A nanobody against phosphoenolpyruvate--glycerone phosphotransferase

The nanobody covered a largely helical surface of Thermococcus phosphoenolpyruvate--glycerone phosphotransferase, where nonpolar side chains lay beside a glutamine, a glutamate and a lysine. All structures and binding changes here were computed, and none was measured in the lab.

Target sequence: MKLWEGTDMLSILILSHSPDVAKGVKDICLQMAPENVIIEAIGGTKEGKLGIDAERVVLTLKELIKKSDGVIILGDIGSTILAAKNAIQMCDNPKKVRLVDSPLVEGSIVAAVEAYLGSSLEEVAKKAEEVKFASKL

Starting binder sequence: QVQLVESGGGLVQAGGSLRLSCVVSGSDFIIYLMGWYRQAPGKQRELVAAIGRAGGTRYVDSVKGRFTISKDNAKKTVYLQMNSLKPEDTADYFCNLNLIDYGIREVWGQGTQVTVSS

Numbering runs sequentially along each chain, not by an antibody scheme. Each mutant was made from, and compared with, the parent, meaning the best binder so far.

The first mutation, p.Ile100Arg, replaced a CDR3 residue resting on target Met32. This variant was predicted to lose affinity and was dropped. It could not be placed confidently on the target, but a charge plausibly suited the methionine poorly.

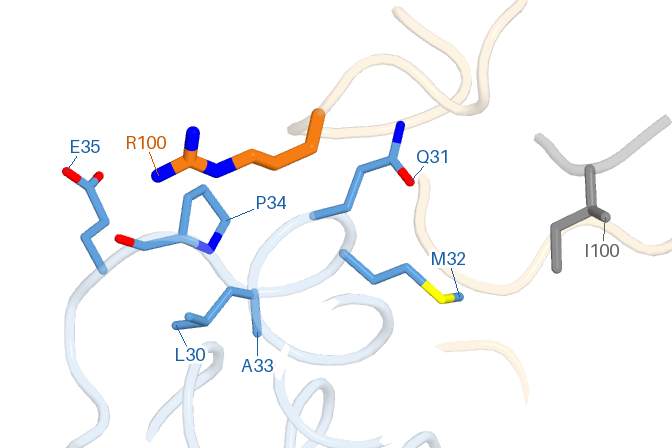
The p.Ile100Arg mutant overlaid on the parent's pose near target Gln31, Met32 and Pro34, with the old side chain gray, the new one orange and target residues blue. The close-ups each come from a single predicted structure, whose polar contacts are dashed; the description keeps to bonds found in a majority of the models.

In p.Tyr59Gln/p.Asn98Arg, neither original residue, in CDR2 and CDR3 respectively, had a steady target contact. Introducing the pair raised predicted affinity, and this mutant became the parent. Gln59 still made no lasting contact, but Arg98 hydrogen-bonded to the backbone of target Gln31 and lay against Met32 and Pro34. Arginine's reach probably helped, although it was not tested alone.

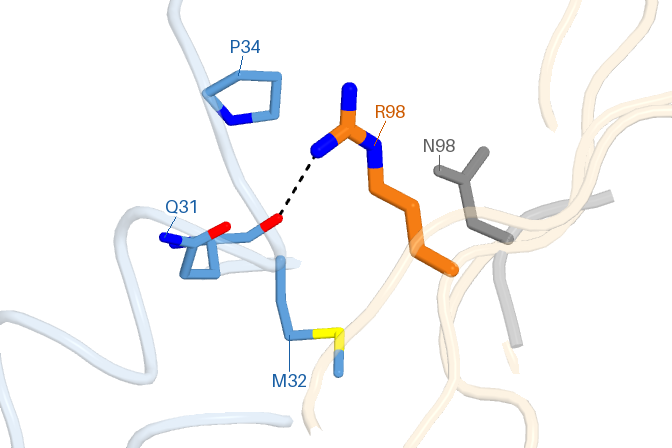
The p.Asn98Arg mutation with target Gln31, Met32 and Pro34.

Next came p.Ala54Thr/p.Arg58Gln/p.Ile104Val. In CDR2, Ala54 had touched target Glu114 and Lys127, with a backbone hydrogen bond to the latter, while Arg58 had touched target Leu117 and bonded to the Tyr116 backbone. CDR3's Ile104 had met target Ile28 and Gln31. Modelled binding rose, and all three were kept. Thr54 hydrogen-bonded to target Glu114, which lost its bond to binder Gly56, and Val104 retained only target Gln31. Gln58 bonded to the target's Leu117 backbone and, like binder Ala50, reached target Trp4. This wider coverage may have helped.

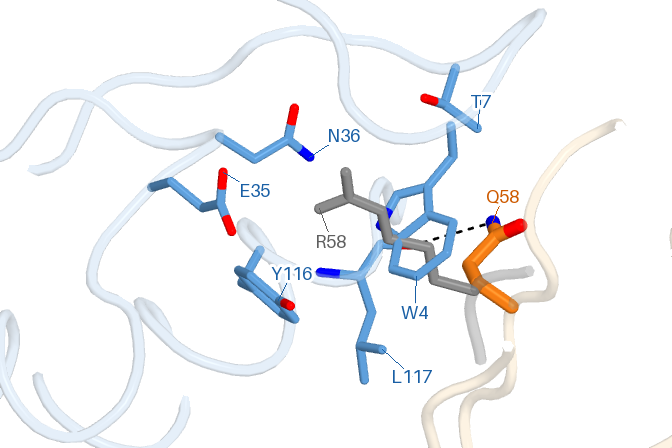
The p.Arg58Gln mutation with target Trp4, Tyr116 and Leu117.

The p.Leu33Phe mutation altered a CDR1 residue nestled against target Val113, Tyr116 and Leu117. The variant lost much of its predicted affinity and was discarded. Phe33 touched only target Tyr116, suggesting that a rigid ring fitted this patch less well than leucine.

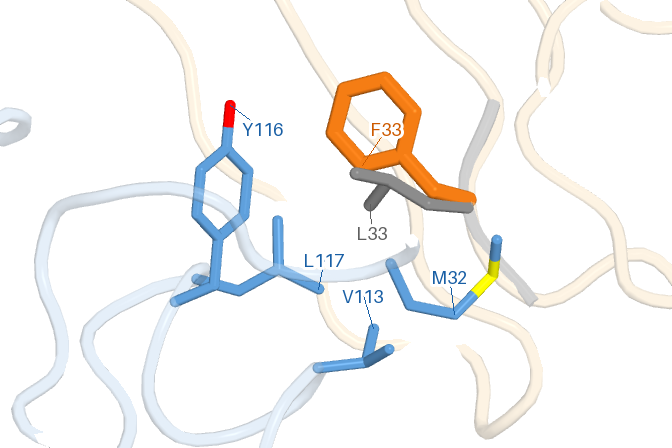
The p.Leu33Phe mutation with target Val113, Tyr116 and Leu117.

The mutant p.Leu33Phe/p.Gln58Leu replaced the same leucine along with the glutamine that held target Trp4 and Leu117. Introducing both sharply lowered computed affinity, so the parent stayed. This time Phe33 kept leucine's partners, so lost contacts alone could not explain its poor showing. Leu58 preserved the packing but could not make glutamine's hydrogen bond.

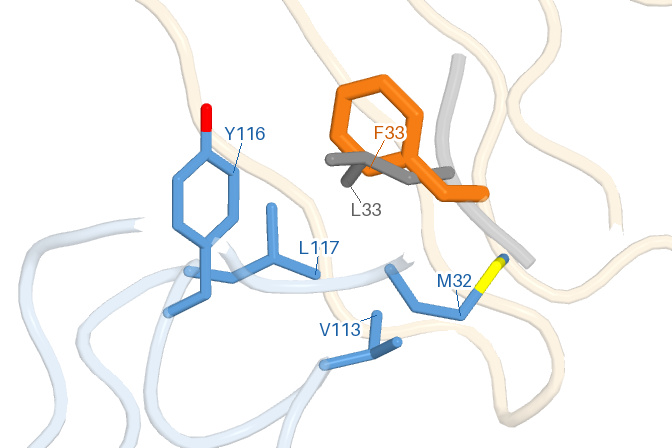
The p.Leu33Phe mutation in the double mutant, with target Val113, Tyr116 and Leu117.

In p.Tyr32Phe/p.Gly56Ala, CDR1's tyrosine had lain against target Met32 and Ile109, and CDR2's glycine had only grazed target Leu117. Predicted binding rose, giving a new parent. Phe32 kept the same partners, and Ala56 settled onto target Leu117. Either shedding a hydroxyl among nonpolar neighbors or adding a methyl could have been responsible.

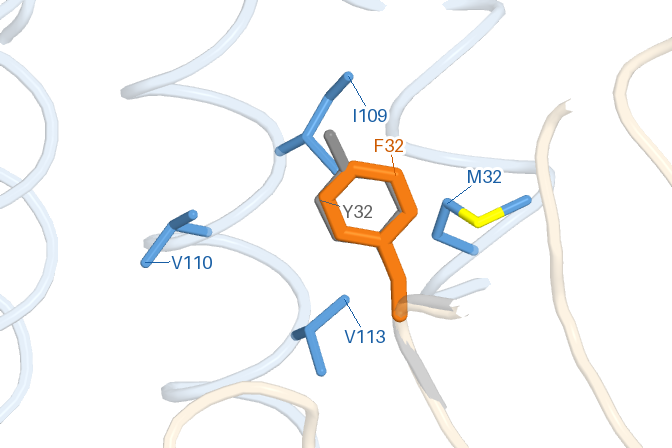
The p.Tyr32Phe mutation with target Met32 and Ile109.

Then p.Ala56Thr changed that alanine on target Leu117. The variant gained predicted affinity and became the parent. Thr56 kept the contact and hydrogen-bonded to target Glu114 and Lys127, while binder Thr54 gained a bond to Lys127 and binder Val104 reached target Ile28. Threonine seemed to suit this boundary, offering a methyl to the leucine and a hydroxyl to the charges.

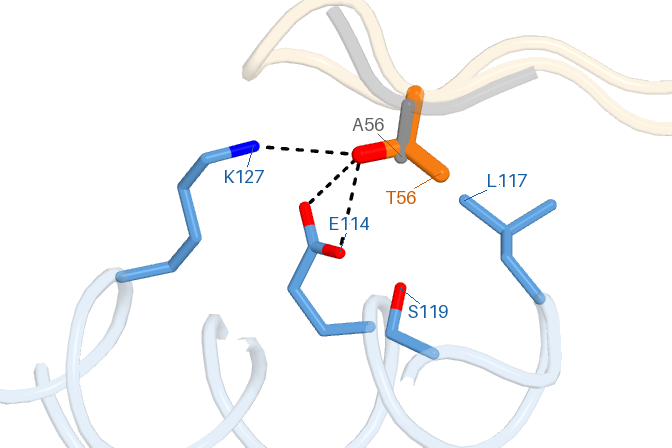
The p.Ala56Thr mutation with target Glu114, Leu117 and Lys127.

In p.Thr54Ser/p.Arg105Lys, the threonine had bonded to target Glu114 and Lys127, and CDR3's arginine had brushed target Met32. Introducing the pair lowered modelled affinity, and neither was kept. Ser54 preserved the bonds, but Lys105 met target Gln31, and binder Val104 left Ile28 and Gln31. This CDR3 rearrangement or the missing methyl may have been the cost.

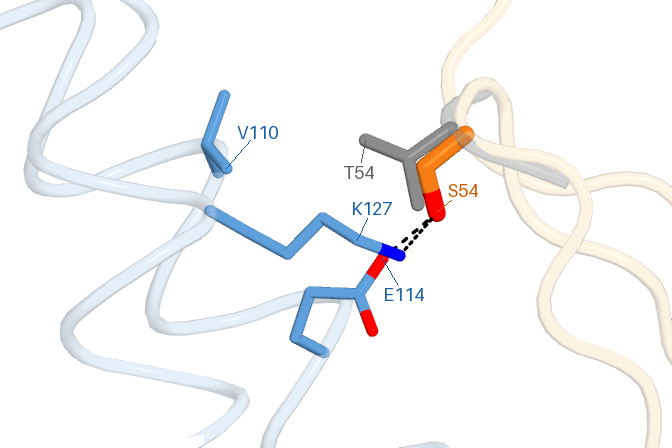
The p.Thr54Ser mutation with target Glu114 and Lys127.

The mutant p.Gln59Glu/p.Arg98Trp changed a glutamine skimming target Trp4 and the arginine engaging target Gln31, Met32 and Pro34. Computed binding dropped steeply, and the parent stood. Glu59 remained peripheral, while Trp98 touched target Gln31 and Met32 but lost Pro34 and the backbone bond. That loss was a likely cause, though the added negative charge could have contributed.

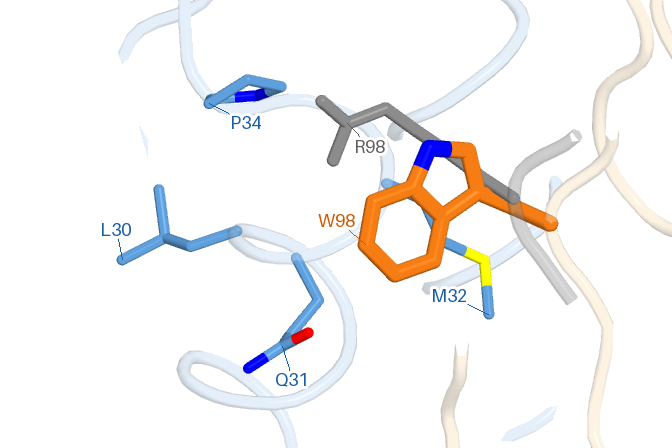
The p.Arg98Trp mutation with target Gln31, Met32 and Pro34.

With p.Phe32Met/p.Arg98Lys/p.Leu99Tyr, that arginine changed alongside the phenylalanine on target Met32 and Ile109 and a CDR3 leucine scarcely reaching target Met32. The variant was predicted to lose a great deal of affinity and was set aside. The binder's new methionine and Lys98 each touched only target Met32, and Tyr99 stayed marginal. Lysine's charge apparently could not replace arginine's hydrogen bonding, though the changes were not separated.

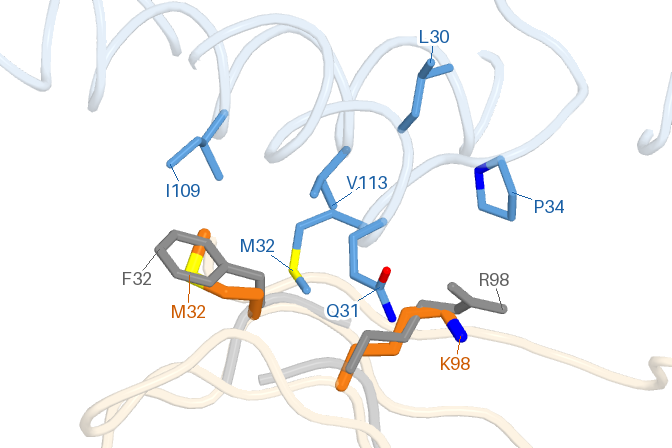
The p.Arg98Lys and p.Phe32Met mutations with target Gln31, Met32, Pro34 and Ile109.

The reversion p.Gln58Arg removed the glutamine spanning target Trp4 and Leu117. Introducing it lowered predicted affinity, so glutamine stayed. Arg58 bonded to the target's Tyr116 backbone again but missed Trp4, as did binder Ala50, and framework Leu47 left target Leu3. Glutamine probably let the binder sit closer to the target's N-terminal loop.

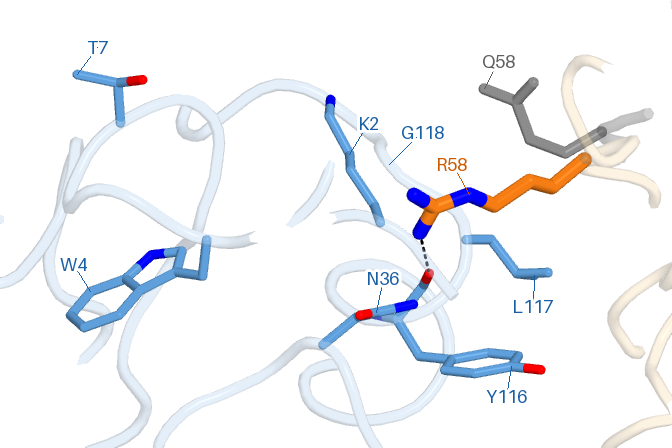
The p.Gln58Arg mutation with target Trp4, Tyr116 and Leu117.

In p.Phe32Tyr/p.Thr54Asp, the phenylalanine had covered target Met32 and Ile109, and the threonine had bonded to target Glu114 and Lys127. Modelled binding fell sharply, and the mutant was dropped. No reliable placement emerged. Since earlier parents had tolerated Tyr32, repulsion between Asp54 and target Glu114 was the likelier explanation.

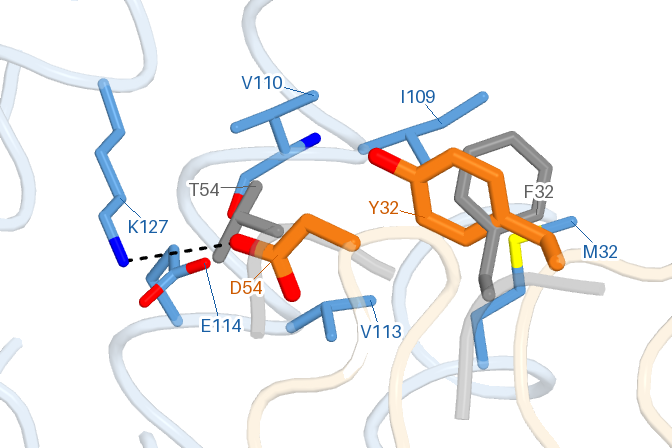
The p.Phe32Tyr and p.Thr54Asp mutations with target Met32, Ile109, Glu114 and Lys127.

The p.Val104Phe mutation enlarged the residue lying on target Ile28 and Gln31. This variant suffered a large predicted loss of affinity and was not kept. Phe104 traded target Ile28 for Met32, perhaps because the ring was too bulky for valine's place.

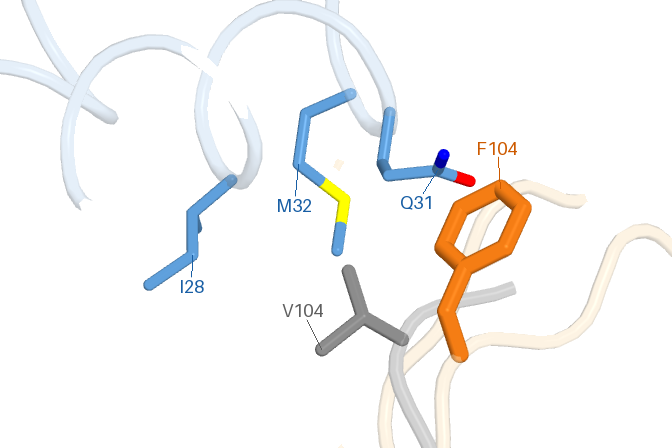
The p.Val104Phe mutation with target Ile28, Gln31 and Met32.

The mutant p.Gln58Leu/p.Val104Phe replaced that valine and the glutamine on target Trp4 and Leu117. Introducing both greatly lowered computed affinity, leaving the parent unchanged. Leu58 lacked the backbone bond, while Phe104 touched target Ile28, Gln31 and Met32. Because phenylalanine alone had fared badly, leucine's share was unclear.

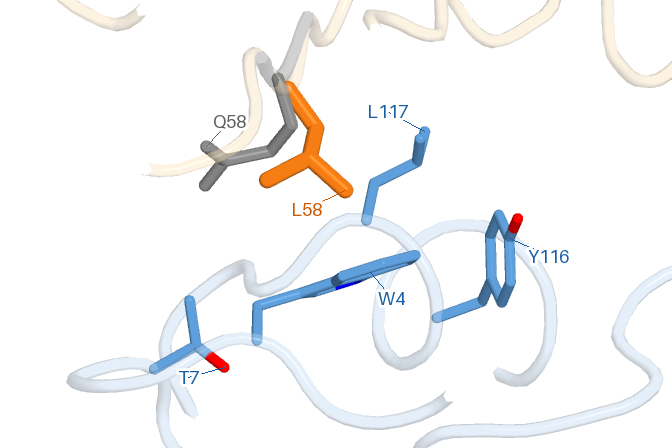
The p.Gln58Leu mutation with target Trp4 and Leu117.

Next, p.Thr56Ile replaced the threonine that touched target Leu117 and bonded to Glu114 and Lys127. Predicted binding dropped steeply, so threonine stayed. Ile56 lay against target Leu117 and Ser119 without those bonds, and binder Thr54 lost its bond to target Lys127. Both side chains branch alike, so the missing hydroxyl, perhaps with the added bulk, probably mattered.

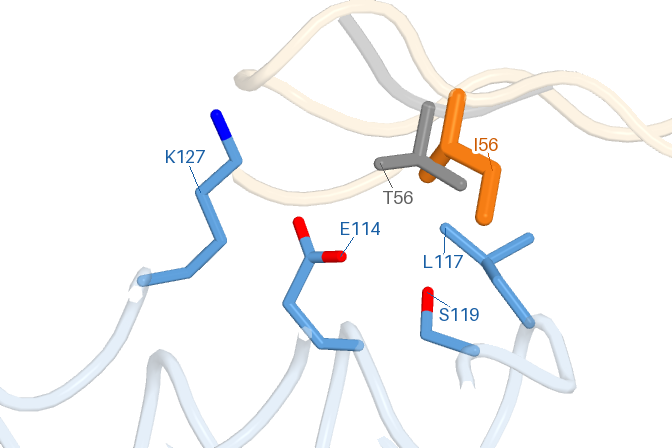
The p.Thr56Ile mutation with target Glu114, Leu117, Ser119 and Lys127.

In p.Ile100Leu/p.Val104Arg, the isoleucine had rested on target Met32 and the valine on target Ile28 and Gln31. The variant lost modelled affinity and was discarded. Leu100 added target Ile28, but Arg104 only grazed target Gln31, suggesting that a long, charged side chain replaced valine's packing poorly.

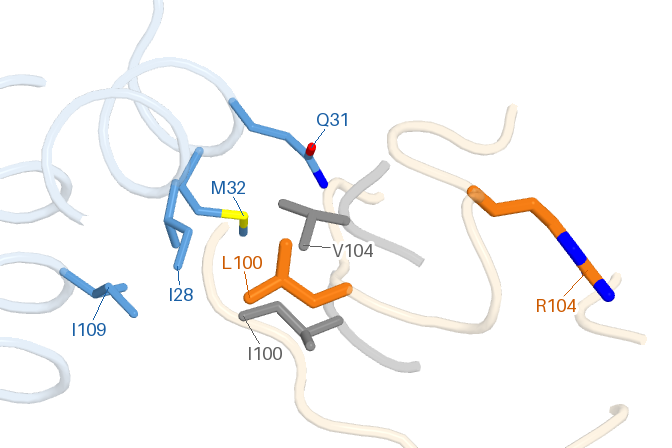
The p.Ile100Leu and p.Val104Arg mutations with target Ile28, Gln31 and Met32.

The mutant p.Thr54His/p.Val104Phe changed the same valine and the threonine bonded to target Glu114 and Lys127. Introducing them lowered predicted affinity by a wide margin, and neither was kept. His54 touched only target Val110, Phe104 spread onto target Met32, and binder Arg98 lost its hold on Gln31 and Met32. The lost hydrogen bonds may have compounded phenylalanine's poor fit.

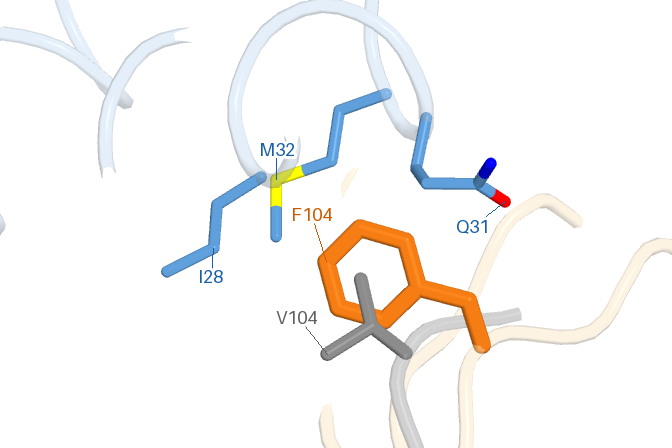
The p.Val104Phe mutation in the double mutant, with target Ile28, Gln31 and Met32.

The best design was therefore the parent established by p.Ala56Thr. Relative to the start it carried p.Tyr32Phe/p.Ala54Thr/p.Gly56Thr/p.Arg58Gln/p.Tyr59Gln/p.Asn98Arg/p.Ile104Val, and it was predicted to bind far better, with a confidently modelled interface.

Final binder sequence: QVQLVESGGGLVQAGGSLRLSCVVSGSDFIIFLMGWYRQAPGKQRELVAAIGRTGTTQQVDSVKGRFTISKDNAKKTVYLQMNSLKPEDTADYFCNLRLIDYGVREVWGQGTQVTVSS

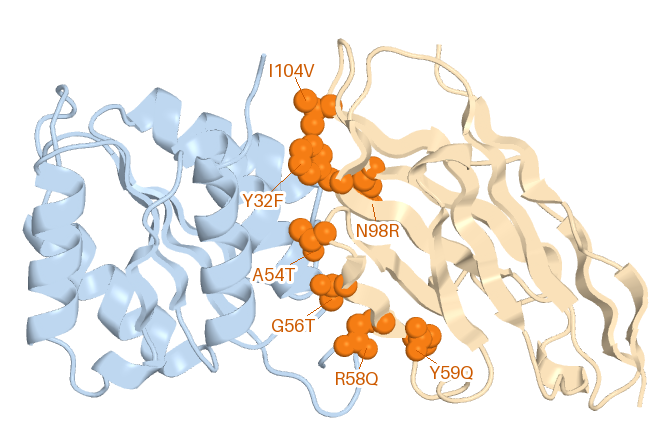
The whole final complex, with the target pale blue, the binder pale orange and side chains that differ from the start as orange spheres.

Overall, the predictions favored nonpolar packing bordered by hydrogen bonds. The target's Ile28, Gln31, Met32 and Ile109 suited binder Phe32, Ile100 and a compact Val104, with Arg98 reaching the Gln31 backbone. Target Val113, Tyr116 and Leu117 suited binder Leu33. Target Glu114 and Lys127 favored small hydroxyl-bearing side chains, Thr54 and Thr56, while binder Gln58 linked the target's Leu117 backbone to Trp4, helped by packing from binder Leu47, Ala50 and Val60. Single mutations argued against phenylalanine at binder positions 33 and 104, arginine at 58 and 100, and isoleucine at 56. Combined mutations argued, less firmly, against aspartate or histidine at 54 and against replacing Arg98.